# Reshaping a nanobody against a FabZ dehydratase

The target, a 3-hydroxyacyl-ACP dehydratase FabZ family protein from Lachnospira multipara: MKKNEDGFLYLNKEDIYEYLKNRPPLLMINEAYVKPGEIATSKRVLKEDEWFFKCHFPGNPMMPGVLQQEALFNTAALAIKTIDGNKDKTTNISAISKVKYRRHILPNEEIYIKTYVEKFRRGLGFMKGEIYVATELCMDAEFILVVLDDVISL

The starting nanobody: QVQLQESGGGLVQAGGSLRLSCAASGTTFKGAVSGWYRQAPGKQREWVAGIFDDPMTSYADFVKGRFTISRDNAKNTVFLQMNSLKPEDTAVYYCNRYEKIGGEYIYPWGKGTQVTVSS

The predicted pose of the binder on its target:
């Protein structure tokens, strides 16, 4: 992993596989920039032949809102699991709130996923996430990421 | 009040280069999702390039490899370096920054800067 001038680590697909147990087809990201404990971002081109466009919906394809949420969760987990000592810990999402879907996300569009840690305390990550196409906000949410290993030991 | 000011346009021969600047007041580019769009006469405005938290950038297919977007946080300015310009790049170029005002997201637009590429 290489660190840039602004302190972001770059993670390729192989690096992501080392940190996340998620795999295709439910792994929604294949690269990320991460400031451990602060922010994680990713981008991805949604190909016309993605499996979810075939069923959501035939003749009118768009990215399912639940897969937009999953993309936020994959990305946010990297912000937490890249903290020293967290690589092998188990993370779950315990709640999601204030979800707003503002624009459909369509085939052949590139999504930019931004997630950031507002507060991380006692194994609970209070997270915000946003998804953009170009400069247009398509979706945003708040959610709680739980590091199970830390909460159980309390 | 948020204002965006584009500059650096002009007339250039095909194959030439221009560097566009977008200065912001009333808001900041640091940590913001921002980018460049263009609009040729009689056409819809189309996205050209975007910049996010460094070094995450993105480009439309028609300019990939020729244009470079960058940001100078100290000057609160976003740049578009345009190389190998073609007559089809002729358009008014606008910068854009996604902005949240009063709990709503808005897209403030600048006045634009004209780029004209002659053959």
């Amino acid at each position: 992993m290489k660190k840039n001038e602004d302190g972001f680590l770059y993670l390729n697909k192989e690096d992501i596989y080392e940190y996340l147990k998620n795999r295709p087809p439910l792994l929604m990201i294949n690269e990320a920039y991460v400031k451990p404990g602060e922010i994680a971002t990713s981008k991805r081109v949604l190909k016309e032949d993605e499996w979810f466009f075939k069923c959501h919906f035939p003749g009118n394809p768009m990215m399912p809102g639940v897969l937009q949420q999953e993309a936020l969760f994959n990305t946010a987990a990297l912000a937490i699991k890249t903290i020293d000592g967290n690589k092998d810990k188990t993370t779950n999402i315990s709640a999601i709130s204030k979800v707003k879907y503002r624009r459909h996300i369509l085939p052949n569009e590139e999504i930019y996923i931004k997630t950031y840690v507002e507060k991380f305390r006692r194994g609970l990550g209070f997270m915000k996430g946003e998804i953009y196409v170009a400069t247009e906000l398509c979706m945003d949410a708040e959610f709680i990421l739980v590091v199970l290993d830390d909460v159980i030991s309390l | 009040q948020v204002q965006l000011q584009e500059s650096g346009g002009g007339l250039v021969q095909a194959g030439g280069s221009l560097r566009l600047s977008c200065a912001a007041s009333g808001t900041t580019f640091k940590g913001a999702v921002s980018g460049w769009y263009r609009q040729a006469p009689g056409k819809q405005r189309e996205w050209v390039a975007g910049i996010f938290d460094d070094p995450m950038t993105s480009y439309a297919d028609f300019v990939k490899g020729r244009f470079t977007i960058s940001r100078d946080n100290a000057k609160n300015t976003v740049f578009l370096q345009m190389n190998s310009l073609k007559p089809e790049d002729t358009a008014v170029y606008y910068c854009n920054r996604y902005e949240k005002i009063g709990g709503e997201y808005i897209y403030p637009w600048g006045k634009g800067t004209q780029v004209t590429v002659s053959s």

The site lay mostly on target strands carrying Tyr33, Tyr112, Lys114, Tyr132 and Leu137, along with a loop holding Ala134 and Thr135. Residues are numbered sequentially along each chain, not by an antibody scheme. Each effect was judged from a predicted interface, so structures and outcomes alike are computed, not measured.

## CDR2 and the target's aromatic patch

The first mutant carried Asp54Ala, at a CDR2 residue that only grazed target Phe8. This was predicted to be helpful. Alanine packed against target Phe8 and Tyr33, probably suiting those rings better than a charged group, and the mutant became the best design so far.

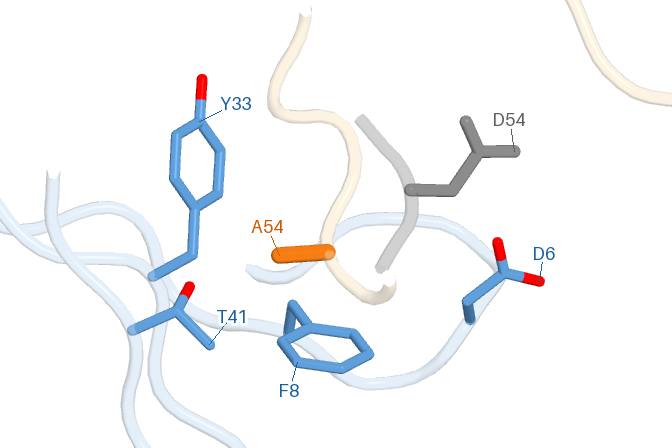
Asp54Ala near target Phe8 and Tyr33, with the old side chain gray, the new one orange and target residues blue. Each close-up shows one of several predicted models, with close polar atoms joined by dashes; the discussion ignores those that don't recur across predictions.

Asp53Phe, Pro55Phe and Met56Thr came together. Asp53 had formed a salt bridge with target Lys114, Pro55 had touched target Tyr33, and Met56 had lain against target Tyr33, Ser42 and Lys43. The prediction was that the set was harmful. No reliable binding arrangement emerged, so its cause remained unclear.

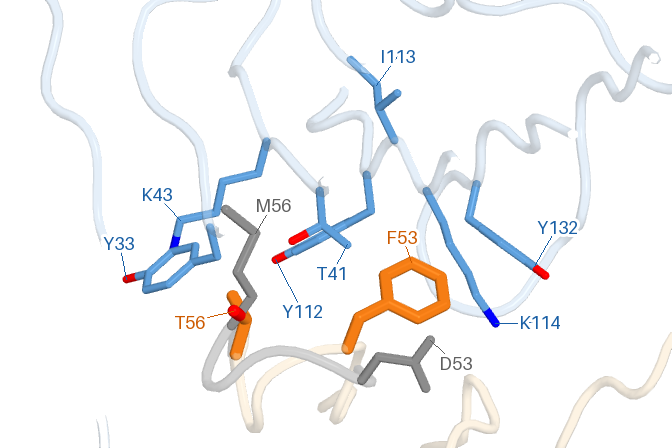
Met56Thr and Asp53Phe with target Tyr33, Lys43 and Lys114.

Phe52Ile replaced a ring that rested on target Tyr112. It was predicted to be harmless, with no real gain, and was set aside. Isoleucine kept that contact and reached target Thr41, suggesting that hydrophobic packing here did not require a ring.

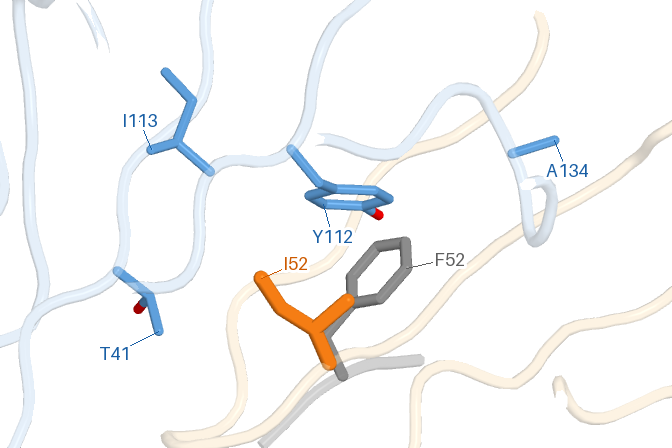
Phe52Ile beside target Thr41 and Tyr112.

Gly35Tyr, Phe52Val and Pro55Val altered residues that had, respectively, brushed target Thr135 and packed against target Tyr112 and Tyr33. Together they were predicted to be very harmful. The model could not place the nanobody with confidence. Crowding by tyrosine or a loop loosened by losing proline might have been responsible.

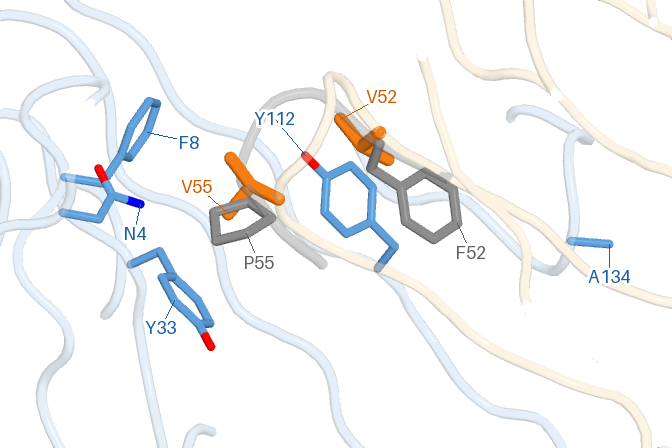
Phe52Val and Pro55Val, overlaid on the earlier design's pose, near target Tyr33 and Tyr112.

## Where CDR1 and CDR2 meet the strands

Val33Trp was paired with Ala54Val. The binder's Val33 had nestled against target Tyr132 and Thr135, and Ala54 against target Phe8 and Tyr33. A very harmful effect was predicted. No dependable pose remained, perhaps because one or both larger side chains lacked room.

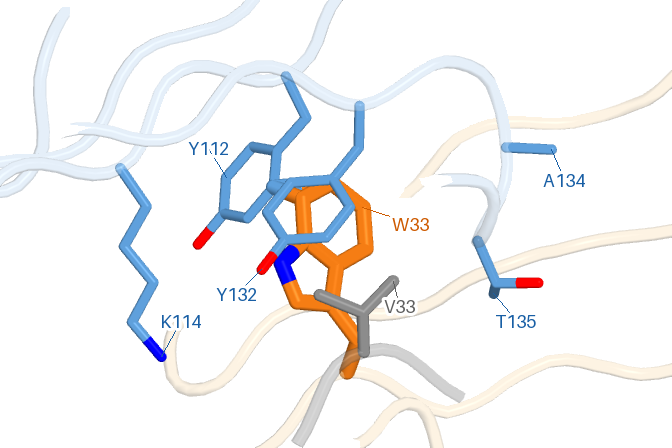
Val33Trp among target Tyr112, Tyr132 and Thr135.

Ala54Lys changed the same alanine on the aromatic patch, while Glu104Gly changed a CDR3 residue with no lasting target contact. This mutant was predicted to be very harmful, and its placement was uncertain. A long, charged lysine may have suited the rings poorly, though glycine could also have loosened CDR3.

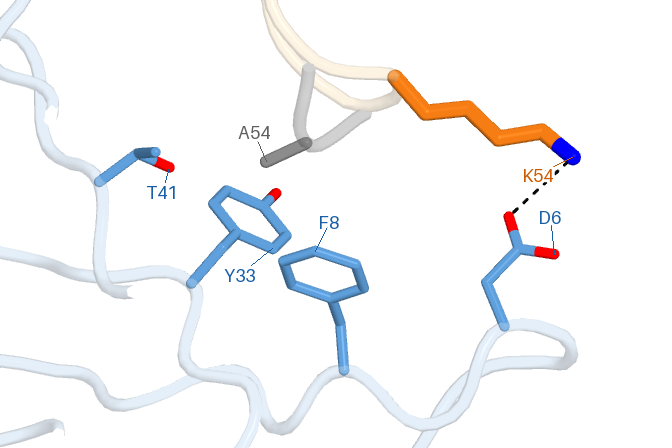
Ala54Lys near target Asp6, Phe8 and Tyr33.

Val33Lys and Asp53Glu replaced the valine on target Tyr132 and Thr135 and the aspartate paired with target Lys114. The combination was predicted to be harmful. Glu53 kept the salt bridge, but Lys33 hardly reached target Tyr132. The nanobody shifted, and its Tyr37 and Asn96 lost their hydrogen bonds to target Thr135, plausibly because the longer side chains disturbed a close fit.

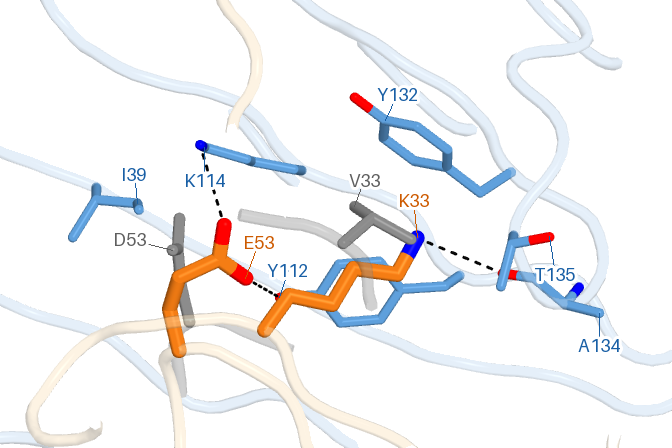
Asp53Glu and Val33Lys with target Lys114, Tyr132 and Thr135.

## Around target Lys114 and Tyr132

Next came Gly31His and Tyr98Val. The backbone of Gly31 had hydrogen-bonded to target Lys114, and Tyr98 had leaned on target Tyr132 and Leu137. The pair was predicted to be very helpful and was carried forward. His31 preserved the backbone bond, Val98 packed against target Tyr132 and Thr135, and the binder's Tyr105 gained a hydrogen bond to target Glu130. The smaller valine may have let CDR3 settle, but neither substitution was tested alone.

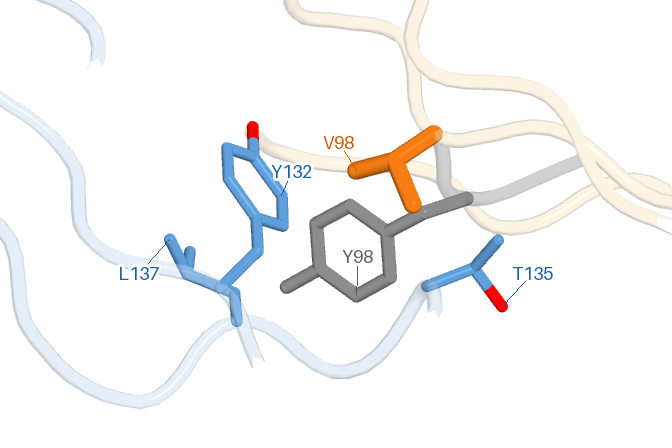
Tyr98Val beside target Tyr132, Thr135 and Leu137.

Thr28Val changed a residue without a steady partner, and Asp53Ser changed the one that touched target Ile39 and paired with Lys114. Their joint effect was predicted to be helpful, making this the best design so far. Val28 stayed out of contact, while Ser53 packed against target Phe8 and hydrogen-bonded to Thr41. In CDR1, Phe29 met target Tyr116, and Lys30 and His31 engaged target Glu38. These gains apparently outweighed the lost salt bridge.

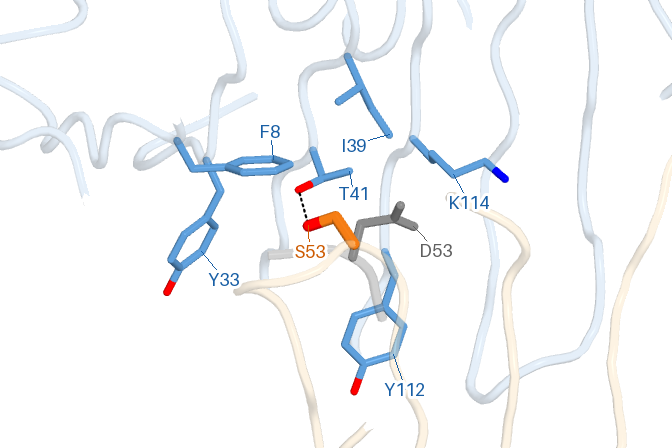
Asp53Ser among target Phe8, Ile39, Thr41 and Lys114.

Ala32Gly trimmed a residue that only skimmed target Lys114. Predicted to be harmless but no improvement, it was not kept. Glycine skimmed the same lysine, so the methyl group probably contributed little.

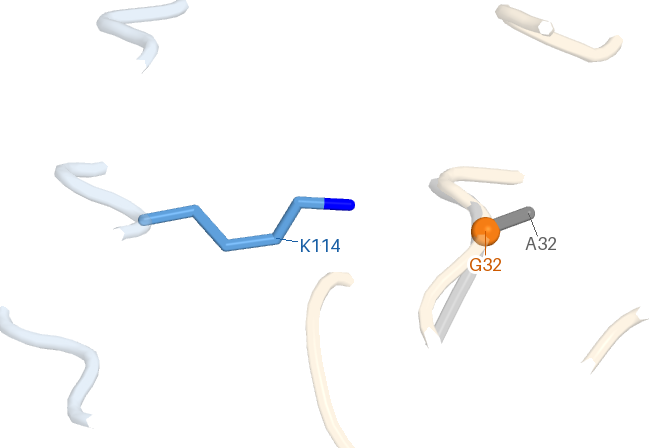
Ala32Gly next to target Lys114.

## The flanks at target Phe8 and Glu130

Another mutant combined Ala54Val, Val98Phe and Tyr105Gln. Ala54 had touched target Phe8, Val98 had touched target Tyr132, and Tyr105 had hydrogen-bonded to target Glu130 while packing on Leu137 and Asp140. The trio was predicted to be very harmful. Phe98 added contact with target Leu137, but Val54 and Gln105 had no stable partners. Losing the tyrosine's broad contact was one plausible cause.

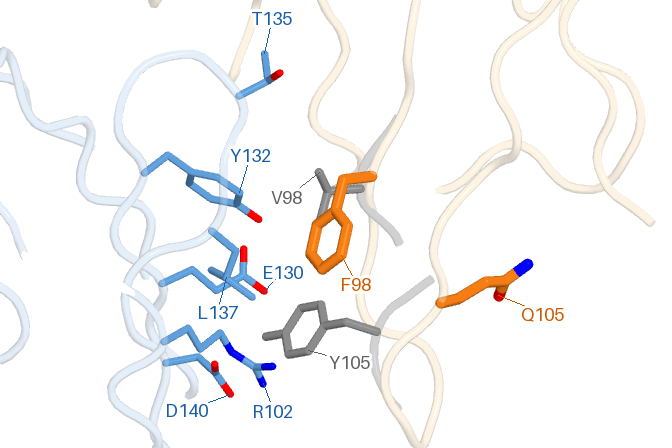
Tyr105Gln and Val98Phe with target Glu130, Tyr132, Leu137 and Asp140.

Ala54Trp, alone, enlarged the residue resting on target Phe8. The model predicted it to be harmful. Tryptophan only brushed target Asn4, Asp6 and Phe8, and the neighbouring Ser53 lost its hydrogen bond to target Thr41. The bulky ring seemed to disturb the loop without finding a pocket.

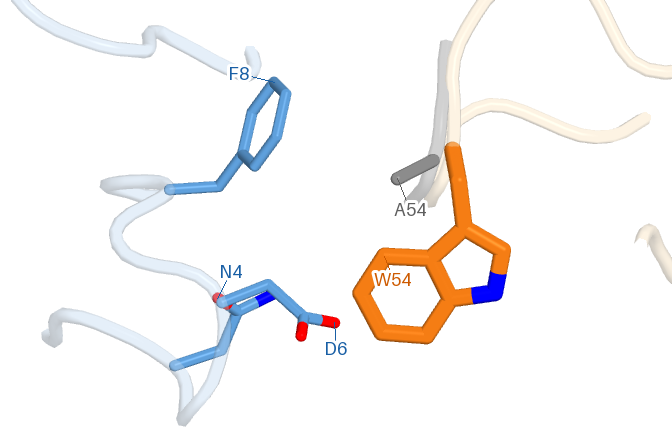
Ala54Trp near target Asn4, Asp6 and Phe8.

## Target Tyr112 and the charged edge

Phe52Ile returned alongside Gly103Asp. Phe52 by then touched target Tyr112, Tyr132 and Ala134, while Gly103 had no regular contact. The pair was predicted to be harmless, leaving the best design so far unchanged. Ile52 packed against target Tyr112 and Lys114. Asp103 formed a salt bridge with target Lys98 but also sat near target Glu142, whose like charge may have offset the benefit.

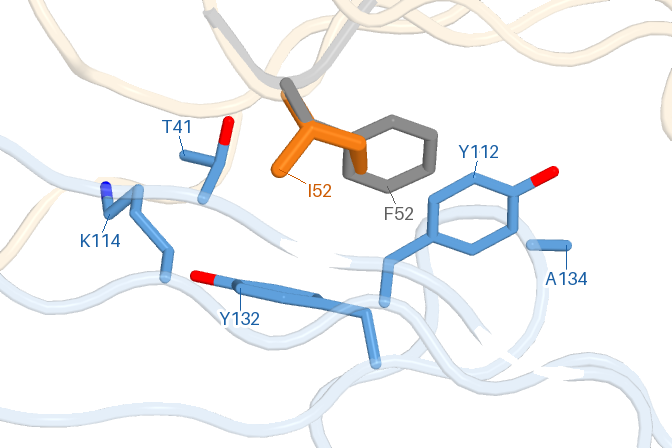
Phe52Ile among target Tyr112, Lys114, Tyr132 and Ala134.

Phe52Ile and Gly103Asp were then tried with Ser58Asn, at a serine that had hydrogen-bonded to target Tyr112. This set was predicted to be helpful, and all three were kept. Asn58 packed against target Tyr112 and Ala134 and hydrogen-bonded to the Ala134 backbone. Since the other two had been neutral together, asparagine made the difference in this background, probably through its longer reach.

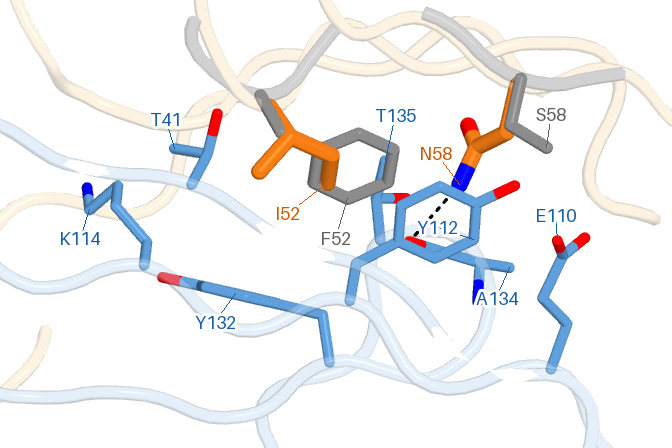
Phe52Ile and Ser58Asn with target Thr41, Tyr112, Tyr132 and Ala134.

Ala32Asp and Tyr105Arg replaced the alanine grazing target Lys114 and the tyrosine spanning target Glu130, Leu137 and Asp140. The result was predicted to be very harmful. Asp32 still barely met the lysine. Arg105 made a salt bridge with target Glu130 and still touched Leu137, but lost Asp140. Charge pairing may have been a poor replacement for the ring, though Asp32 could share the blame.

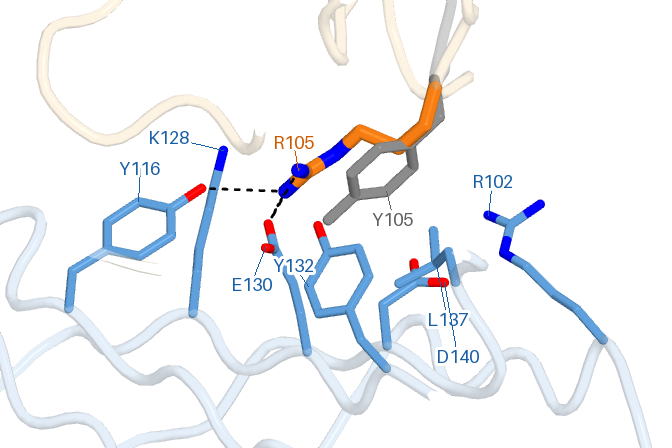
Tyr105Arg beside target Glu130, Leu137 and Asp140.

## What this target wants

The best design overall carried Thr28Val, Gly31His, Phe52Ile, Asp53Ser, Asp54Ala, Ser58Asn, Tyr98Val and Gly103Asp. Its interface was modelled with confidence and predicted to be far better than the starting one.

Its sequence: QVQLQESGGGLVQAGGSLRLSCAASGTVFKHAVSGWYRQAPGKQREWVAGIISAPMTNYADFVKGRFTISRDNAKNTVFLQMNSLKPEDTAVYYCNRVEKIGDEYIYPWGKGTQVTVSS

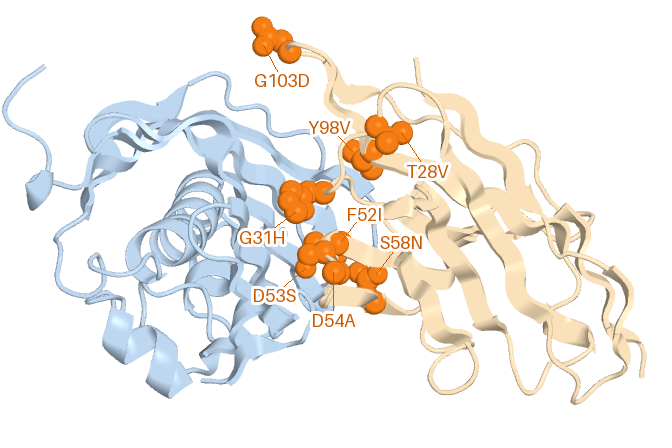
The final complex, with the target pale blue, the binder pale orange and changed side chains as orange spheres.

The predictions favored compact hydrophobic side chains around target Tyr112 and Tyr132: valine at binder positions 33 and 98, and isoleucine or phenylalanine at 52. At the target's Phe8 and Tyr33 patch, they favored a small Ala54, with Pro55 and Met56 retained for packing.

Polar contacts surrounded this core. Binder Lys30 and His31 met target Glu38, Ser53 bonded to target Thr41, Asn58 to the target Ala134 backbone, and Tyr37 to target Thr135. Binder Tyr105 supplied both a ring and a hydrogen bond at target Glu130.

The predictions disfavored bulk at binder position 54. Mutants that enlarged Val33 or replaced Pro55 or Tyr105 also fared badly, though always with other substitutions present. A new salt bridge was no guarantee of a predicted gain, and close fit with well-placed hydrogen bonds appeared to matter more.